Biochemist: The target is a GAF domain-containing protein from bacteria, and the binder is a minibinder of 83 residues.
Target sequence: MELNAIAAHHAAITQKLNQIATDSGLHSLLVMQSMPNEMVVFAANTQEIYSPGDAGPKSNQAGCHELYCERVIDTNQPLLVGDARTDAEWQGNEDLVKFDLGTYYGVPIHCQGQAVGTVCALNRSPVDFHQGRPSVVEQIDALRAEIEALLHQESAR
Starting binder sequence: SDEDYAELYRYIRKKVLAQVDNGPKLKEVKKIYDEFQELAAELLKEPPSPIALEILENIYILFDNVLEDAEEIERKEKGESNN

Folding the sequences together gives this model.
Amino acid sequence: MELNAIAAHHAAITQKLNQIATDSGLHSLLVMQSMPNEMVVFAANTQEIYSPGDAGPKSNQAGCHELYCERVIDTNQPLLVGDARTDAEWQGNEDLVKFDLGTYYGVPIHCQGQAVGTVCALNRSPVDFHQGRPSVVEQIDALRAEIEALLHQESAR
Amino acid sequence: SDEDYAELYRYIRKKVLAQVDNGPKLKEVKKIYDEFQELAAELLKEPPSPIALEILENIYILFDNVLEDAEEIERKEKGESNN
Repeated sequence: MELNAIAAHHAAITQKLNQIATDSGLHSLLVMQSMPNEMVVFAANTQEIYSPGDAGPKSNQAGCHELYCERVIDTNQPLLVGDARTDAEWQGNEDLVKFDLGTYYGVPIHCQGQAVGTVCALNRSPVDFHQGRPSVVEQIDALRAEIEALLHQESAR
Repeated sequence: SDEDYAELYRYIRKKVLAQVDNGPKLKEVKKIYDEFQELAAELLKEPPSPIALEILENIYILFDNVLEDAEEIERKEKGESNN
């Protein structure tokens, strides 16, 4: 079941992303959809870089570097990048190069055992995602669980 | 090409989500669906790749969900008026 099965919940998800961004001060809070050759913004907090429907090509496209969310999809594991500027693996990453977004935390959204998308946060400056009550990690995990529950409800129909 | 289908998806998705965020009107969502079908018909003059078919499947899932939601909203409005 793909994220488009819960598109009717887009406004509610956007509201939660905005709340996390406001409470944490982080630049971007996103739900990303995994498509065959690109990552597509499913939902985003209000900021100037990402809007729903924007897309970044995956590294299976010629000349394209691995995206942060691409790694999350492919490994099916959370990813924490403290500062991509100090990590040779992320050289050429478009979010880093174009937008100076070198700090990332993201988790996979599962549907029927497959990673179909991510919930993630990006920031220009390094941050401690475990700081706070609730922390950003906890809030992102809670949102992922809510999204997975909606997907499960749609697959049962 | 696969990129043409990806561009179609991004275009259609942007229009559909604008409707969802403003309370989807069934008539307006159906207009977007008709536009999608016209654009897809042009691309389908050539046989689609497996990737293109996966993209198309995702677009149909989007419409299935949003049309169902818009239909339910319209039924509730008519049911409340009739009751």
Structures and binding effects alike come from computation here; none of them was measured.

Biochemist: Take leucine 17 to phenylalanine together with lysine 27 to glutamate. Leu17, on the binder's first helix, packs on the target's His10. Lys27, on helix 2, has no steady contact with the target. What happens?

Structural biologist: This variant is predicted to bind more tightly than the starting design, so it becomes the parent. Phe17 now packs on target Ala7, His10 and Phe42, while Glu27 still touches nothing steadily. The broader aromatic side chain probably helps by covering more of that surface, though the two replacements weren't separated.

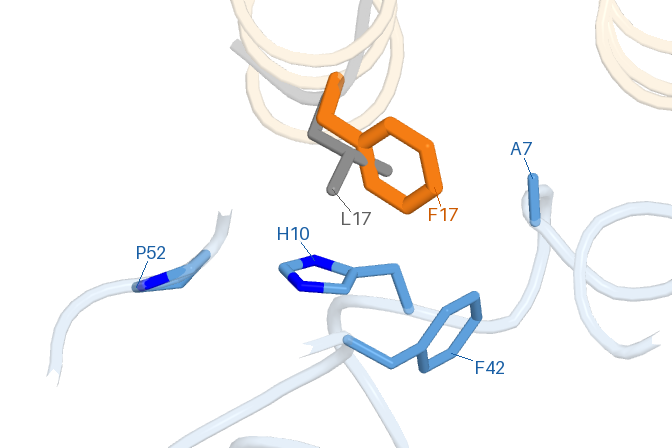
Leucine 17 to phenylalanine, with the old side chain gray, the new one orange and target residues Ala7, His10, Phe42 and Pro52 blue. Only one of the repeated predictions is pictured each time, with dashes for its possible hydrogen bonds; the description keeps to bonds found in a majority of the models.

Biochemist: Next, phenylalanine 17 to arginine, with asparagine 65 to glutamate. Phe17 has the contacts you just described. Asn65, on helix 3, hydrogen-bonds through its side chain to the backbone of target Ala5, Ala7 and Ala8, and packs on Ala5 and Ile6.

Structural biologist: It is predicted to bind much more weakly, and the parent stays. The model can't place this variant reliably, so there are no new contacts to read. A charged arginine is likely a poor substitute for an aromatic ring beside target Phe42, but the pair can't be untangled here.

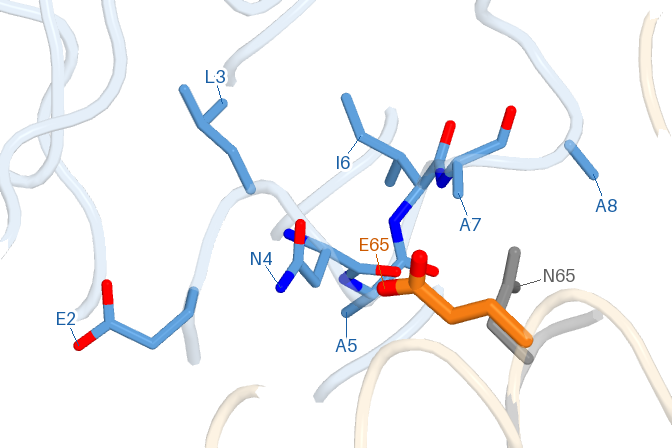
Asparagine 65 to glutamate, laid onto the earlier design's pose, near target residues Glu2 to Ala8.

Biochemist: What about four replacements at once: aspartate 2 to glutamate, phenylalanine 17 to glutamine, aspartate 21 to asparagine and glutamate 68 to aspartate? In the parent, Asp2 only grazes target Asn37, Phe17 packs as before, Asp21 hydrogen-bonds to target His10, and Glu68 forms a salt bridge with target Arg157.

Structural biologist: The variant is predicted to bind far more weakly than the parent, which is kept. Again the modelled pose is too uncertain to give contacts. Polar glutamine probably fills the place of Phe17 badly, but any of the four could contribute.

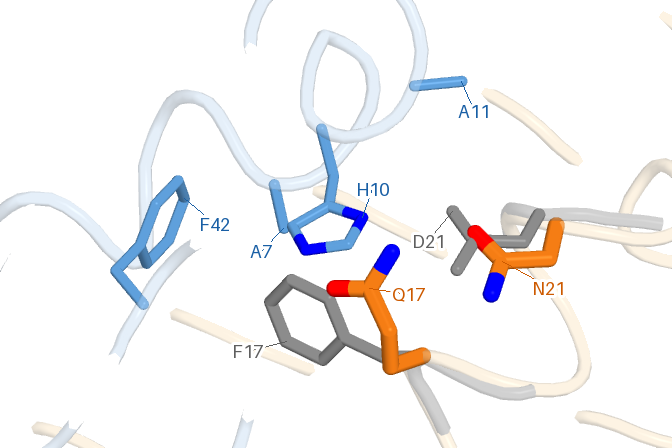
Phenylalanine 17 to glutamine and aspartate 21 to asparagine, laid onto the earlier design's pose, near target Ala7, His10, Ala11 and Phe42.

Biochemist: Now helix 3 alone: isoleucine 51 to tyrosine and asparagine 65 to leucine. Ile51 packs on target Pro36, and Asn65 still holds the backbone of the target's alanines.

Structural biologist: Much weaker binding is predicted, so the parent is unchanged. No dependable placement emerges. Tyrosine may simply be too large for the spot beside Pro36, though leucine 65 could equally be at fault.

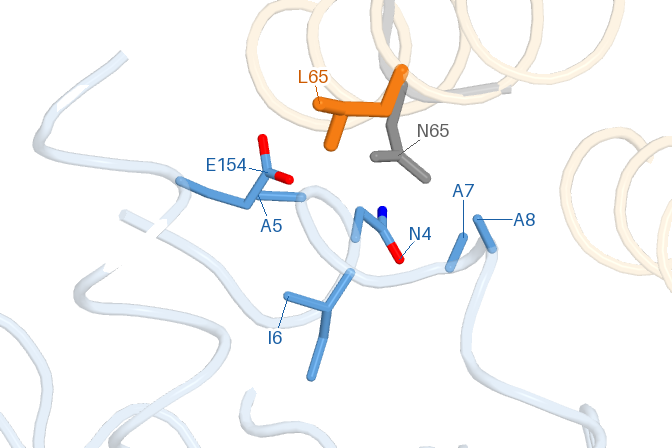
Asparagine 65 to leucine, laid onto the earlier design's pose, near target Asn4, Ala5, Ile6, Ala7, Ala8 and Glu154.

Biochemist: Consider arginine 13 to lysine, aspartate 21 to asparagine, asparagine 65 to aspartate and valine 66 to threonine. Arg13, on helix 1, hydrogen-bonds to the backbone of target Val41 and Phe42 and packs on Phe42, Pro52 and Gly53. Asp21 bonds to target His10, Asn65 to the alanine backbone, and Val66 lies at the edge of Ala7.

Structural biologist: This one is predicted to bind far more weakly, and the parent carries on. With no trustworthy pose and four changes together, the contacts don't say which replacement does the damage.

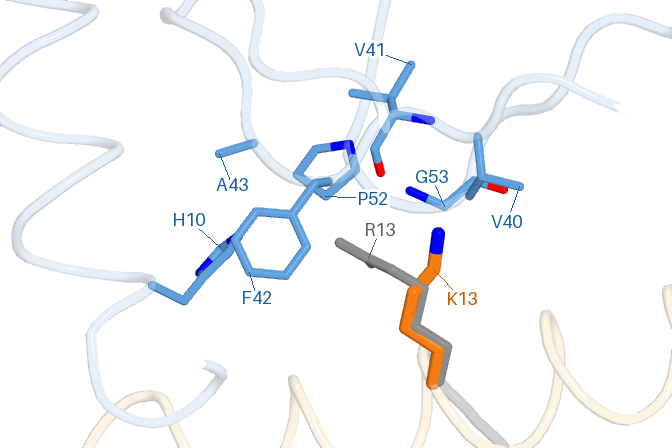
Arginine 13 to lysine, laid onto the earlier design's pose, near target His10, Val40 to Ala43, Pro52 and Gly53.

Biochemist: How about leucine 62 to lysine with glutamate 68 to leucine, both on helix 3? Leu62 packs on target Asn4, and Glu68 pairs with target Arg157.

Structural biologist: The prediction is much weaker binding, and the parent remains. Here the binder is modelled in a different place: Lys62 hydrogen-bonds to target Asn60 and forms salt bridges with target Glu70 and Asp74, while Leu68 has no steady contact. The new positive charge may favor that acidic patch over the original site.

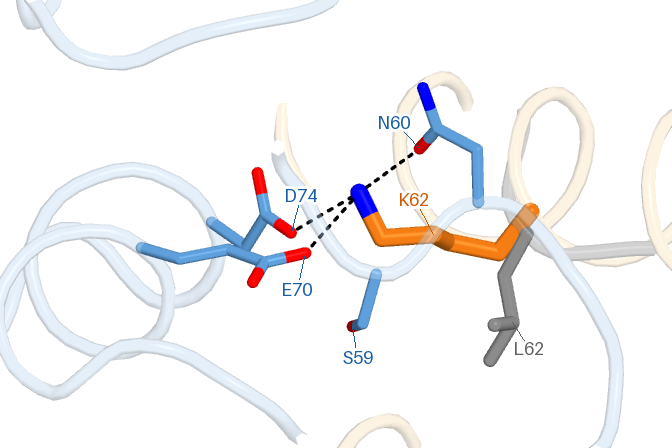
Leucine 62 to lysine, with the old binder laid onto the new pose, near target Ser59, Asn60, Glu70 and Asp74.

Biochemist: Then tyrosine 9 to lysine and asparagine 58 to methionine. Tyr9, on helix 1, hydrogen-bonds to target Asn4 and Gln33 and packs on both, and on Met35. Asn58, on helix 3, packs on target Glu2 and Met35, and its backbone hydrogen-bonds to Asn4.

Structural biologist: It is predicted to bind far more weakly, so nothing is carried forward. The pose can't be trusted. Lysine has no aromatic ring to lie against this surface, which is a likely part of the loss, but methionine 58 changes at the same time.

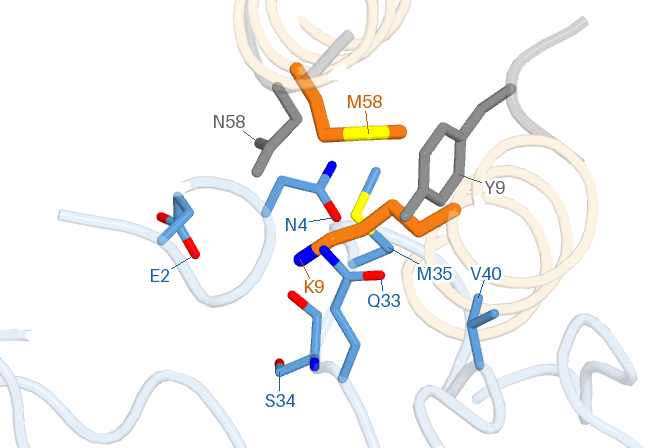
Tyrosine 9 to lysine and asparagine 58 to methionine, laid onto the earlier design's pose, near target Glu2, Asn4, Gln33, Ser34, Met35 and Val40.

Biochemist: Suppose valine 20 becomes arginine and asparagine 58 becomes aspartate. Val20, on helix 1, packs on target Ala8; Asn58 has the contacts just given.

Structural biologist: A large loss of binding is predicted, and the parent holds. No clear pose results. Arginine is long and charged where a small nonpolar side chain met an alanine, which may hurt, yet aspartate 58 is also a candidate.

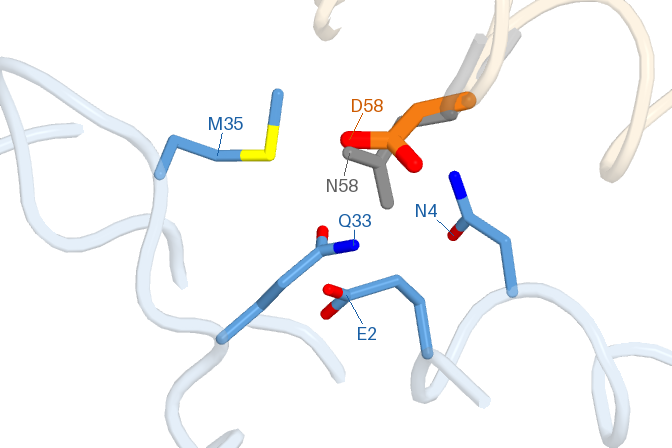
Asparagine 58 to aspartate, laid onto the earlier design's pose, near target Glu2, Asn4, Gln33 and Met35.

Biochemist: And phenylalanine 17 to tryptophan, with glutamate 54 to leucine? Phe17 packs on target Ala7, His10 and Phe42. Glu54, on helix 3, packs on target Pro36 and sits near the like charge of Glu2.

Structural biologist: The variant is predicted to bind much more weakly, and the parent is retained. Yet Trp17 keeps all the old contacts and adds Pro52, Leu54 still packs on Pro36, and Arg13 trades its bonds to Val41 and Phe42 for a salt bridge with target Glu38 and a bond to the backbone of Gly53. The contacts don't explain so large a drop.

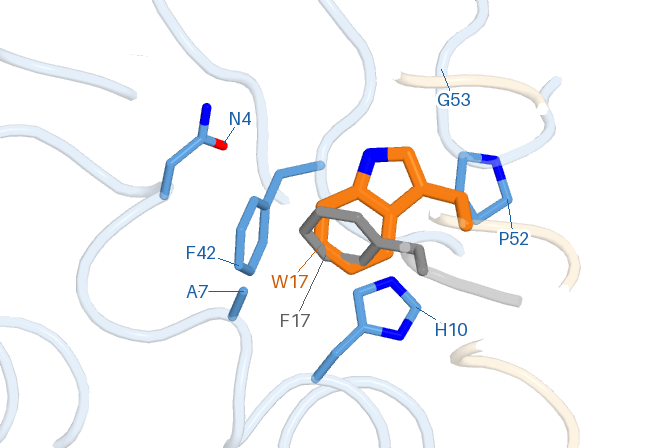
Phenylalanine 17 to tryptophan, near target Asn4, Ala7, His10, Phe42, Pro52 and Gly53.

Biochemist: Try tyrosine 9 to asparagine alongside leucine 62 to lysine. Tyr9 rests on target Asn4, Gln33 and Met35, with hydrogen bonds to the first two; Leu62 packs on Asn4.

Structural biologist: Far weaker binding is predicted, leaving the parent in place. The model settles on no reliable pose. Asparagine is polar but small and lacks the ring, so it probably can't replace tyrosine's packing; lysine 62 may add to the harm.

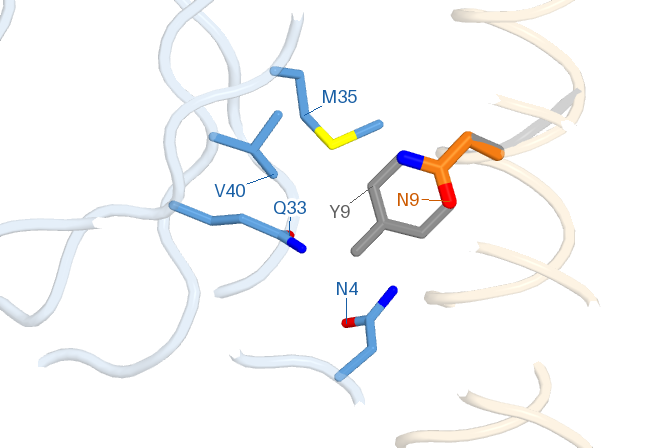
Tyrosine 9 to asparagine, laid onto the earlier design's pose, near target Asn4, Gln33, Met35 and Val40.

Biochemist: Arginine 13 to methionine, paired with asparagine 65 to glutamate: Arg13 bonds to the backbone of target Val41 and Phe42 and packs nearby, and Asn65 bonds to the backbone of Ala5, Ala7 and Ala8.

Structural biologist: This variant is predicted to bind more tightly and becomes the new parent. Met13 packs on target Phe42. Glu65 packs on the three alanines, despite the like charge of target Glu154 nearby. Binder Lys14 also gains a salt bridge with target Asp54. Nonpolar methionine plausibly suits Phe42, but the gain belongs to the pair.

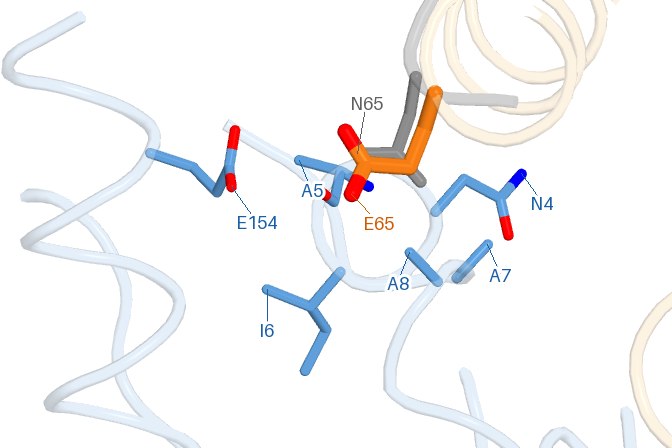
Asparagine 65 to glutamate, near target Asn4, Ala5, Ile6, Ala7, Ala8 and Glu154.

Biochemist: From that parent, take phenylalanine 17 to leucine, alanine 41 to lysine, asparagine 58 to glutamate and glutamate 65 to serine. Phe17 now reaches target Pro52 as well as Ala7, His10 and Phe42. Ala41, on helix 2, touches nothing steadily; Asn58 and Glu65 are as described.

Structural biologist: Predicted binding is about the same, so the parent stays. Leu17 packs only on His10, and Lys41 makes no steady contact. Glu58 keeps Asn58's contacts and adds a hydrogen bond to target Gln33, while Ser65 hydrogen-bonds to the alanine backbone. These new polar contacts may offset the packing lost at position 17.

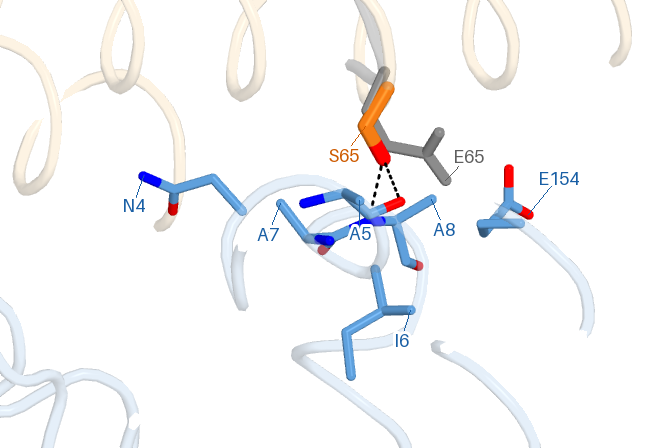
Glutamate 65 to serine, near target Asn4, Ala5, Ile6, Ala7, Ala8 and Glu154.

Biochemist: Now alanine 6 to serine, arginine 10 to histidine, isoleucine 61 to glutamate and aspartate 69 to leucine. On helix 1, Ala6 just reaches target Glu38, and Arg10 forms a salt bridge with Glu38 while packing on it and Ala55. On helix 3, Ile61 packs on target Asn4 and Ala5, and Asp69 on Ala8.

Structural biologist: Tighter binding is predicted, and this variant becomes the parent. His10 of the binder swaps the salt bridge for a hydrogen bond to Glu38 and keeps the packing. Glu61 keeps its packing and adds a hydrogen bond to the backbone of target Glu2. Ser6 changes little. Leu69 still packs on Ala8, where a nonpolar side chain is probably a better match than aspartate. The credit is shared by all four.

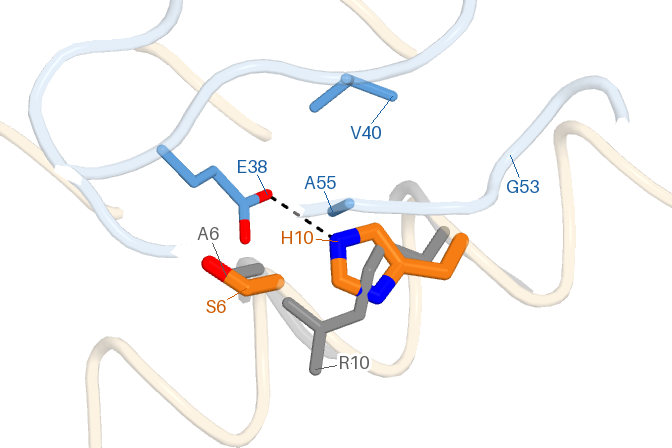
Arginine 10 to histidine and alanine 6 to serine, near target Glu38, Val40, Gly53 and Ala55.

Biochemist: What of tyrosine 9 to lysine with aspartate 21 to glutamate? Tyr9 hydrogen-bonds to target Asn4 and Gln33 and packs on Gln33, Met35 and Val40; Asp21 bonds to target His10.

Structural biologist: It is predicted to bind much more weakly, so the parent is kept. Lys9 retains only the hydrogen bond to Gln33, and Glu21 has no steady contact. Packing by Met13 on Phe42 and by Ile51 on Pro36 goes too. Losing the aromatic ring is the likeliest cause, though not an isolated one.

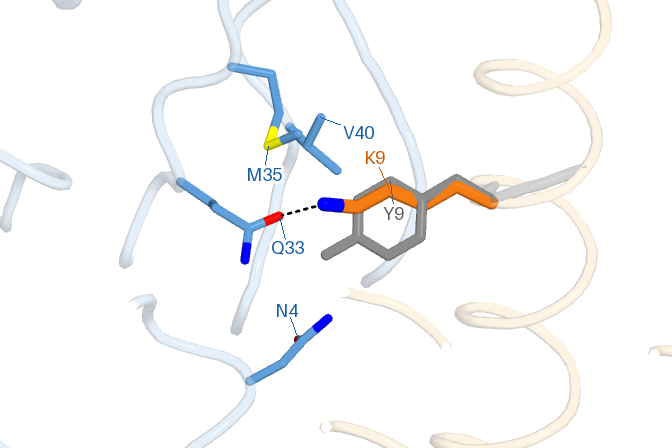
Tyrosine 9 to lysine, near target Asn4, Gln33, Met35 and Val40.

Biochemist: Isoleucine 55 to lysine and asparagine 58 to aspartate, both on helix 3? Ile55 only skims target Met35. Asn58 packs on Glu2 and Met35 and hydrogen-bonds to Asn4 and Gln33.

Structural biologist: Much weaker binding is predicted, and the parent stands. Lys55 packs on Met35 and gains a salt bridge with target Glu38, but Asp58 is left packing only on Met1. Losing Asn58's contacts, which glutamate kept, probably outweighs the new salt bridge.

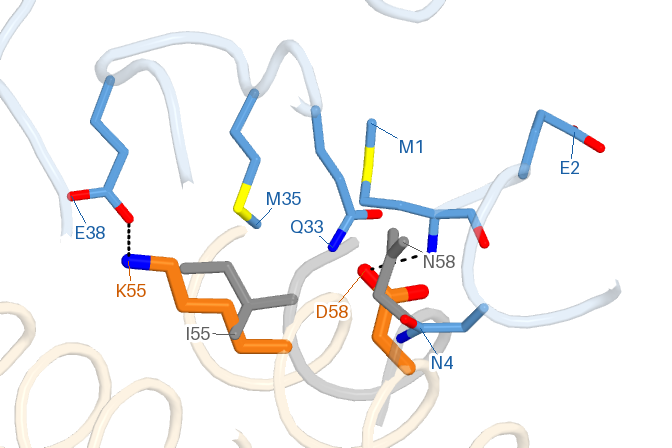
Asparagine 58 to aspartate and isoleucine 55 to lysine, near target Met1, Glu2, Asn4, Gln33, Met35 and Glu38.

Biochemist: Back on helix 1, serine 6 to tyrosine and lysine 14 to asparagine. Ser6 hardly meets target Glu38. Lys14 bonds to the backbone of target Pro52, packs on Gly53 and pairs with Asp54.

Structural biologist: No real change in binding is predicted, and the parent remains. Tyr6 packs on target Met35, Asn37 and Glu38 and bonds to the backbone of Asn37. Asn14 keeps only the bond to Pro52. The larger aromatic contact may balance the lost salt bridge.

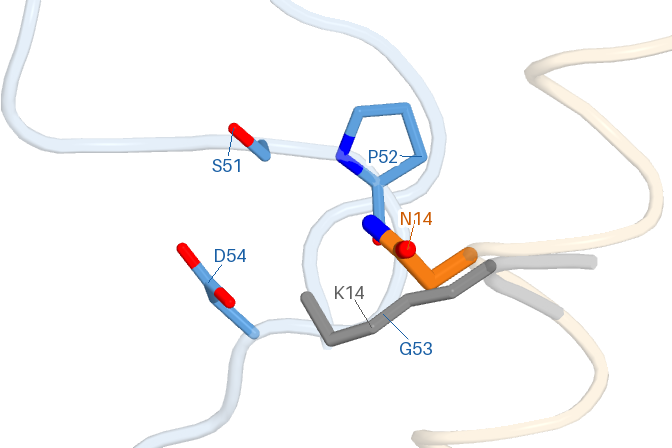
Lysine 14 to asparagine, near target Ser51, Pro52, Gly53 and Asp54.

Biochemist: Finally, aspartate 21 to serine and isoleucine 51 to leucine. Asp21 hydrogen-bonds to target His10, and Ile51 packs on Pro36.

Structural biologist: Predicted binding is roughly level with the parent, which is kept. Ser21 has no steady contact, while Leu51 still packs on Pro36, as expected of a nonpolar side chain of similar size. The bond from Asp21 to His10 may therefore contribute little.

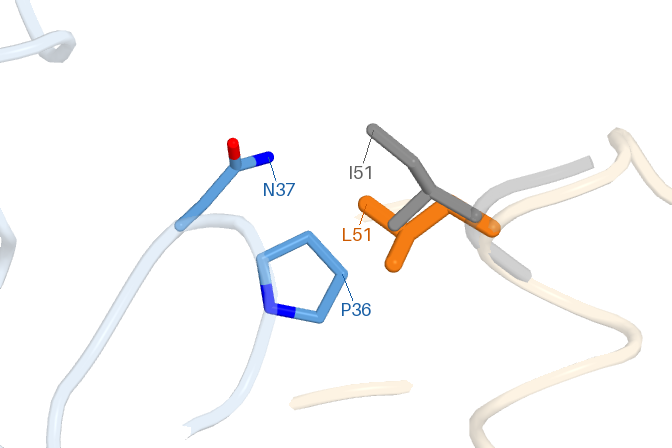
Isoleucine 51 to leucine, near target Pro36 and Asn37.

Biochemist: Which design comes out best overall, and what does this target want from a binder?

Structural biologist: The best is the variant with serine 6, histidine 10, glutamate 61 and leucine 69, which also carries phenylalanine 17, glutamate 27, methionine 13 and glutamate 65. It is predicted to bind far more tightly than the starting design.
Final binder sequence: SDEDYSELYHYIMKKVFAQVDNGPKLEEVKKIYDEFQELAAELLKEPPSPIALEILENIYELFDEVLELAEEIERKEKGESNN

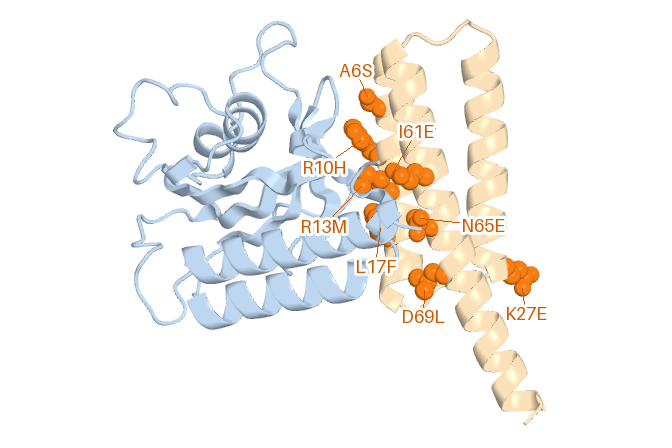
The whole final complex, with the target pale blue, the binder pale orange and the side chains that differ from the start shown as orange spheres.

Structural biologist: On helix 1, the predictions favor keeping tyrosine at 9, against target Gln33, Met35 and Val40; every variant without it is predicted to be much weaker, though always with a second change. Position 17 favors a nonpolar side chain of moderate size near target His10 and Phe42. Phenylalanine serves well and leucine is tolerated in company, whereas the variants with arginine, glutamine or tryptophan fare badly. Methionine suits 13, and histidine at 10 works beside Glu38, each within a successful combination.

On helix 3, position 58 favors asparagine, with glutamate a possible stand-in; avoid aspartate, and probably methionine. Position 51 wants isoleucine or leucine against Pro36, and tyrosine looks risky. Keep leucine at 62, since both variants with lysine there do poorly. Glutamate at 65 and 68 can pair with target Arg157, and serine at 65 may also do. Leucine at 69 and glutamate at 61 belong to a favorable set. Aspartate 21 and lysine 14 look more negotiable. Most of these replacements came in groups, so each preference is a lead to be tested singly.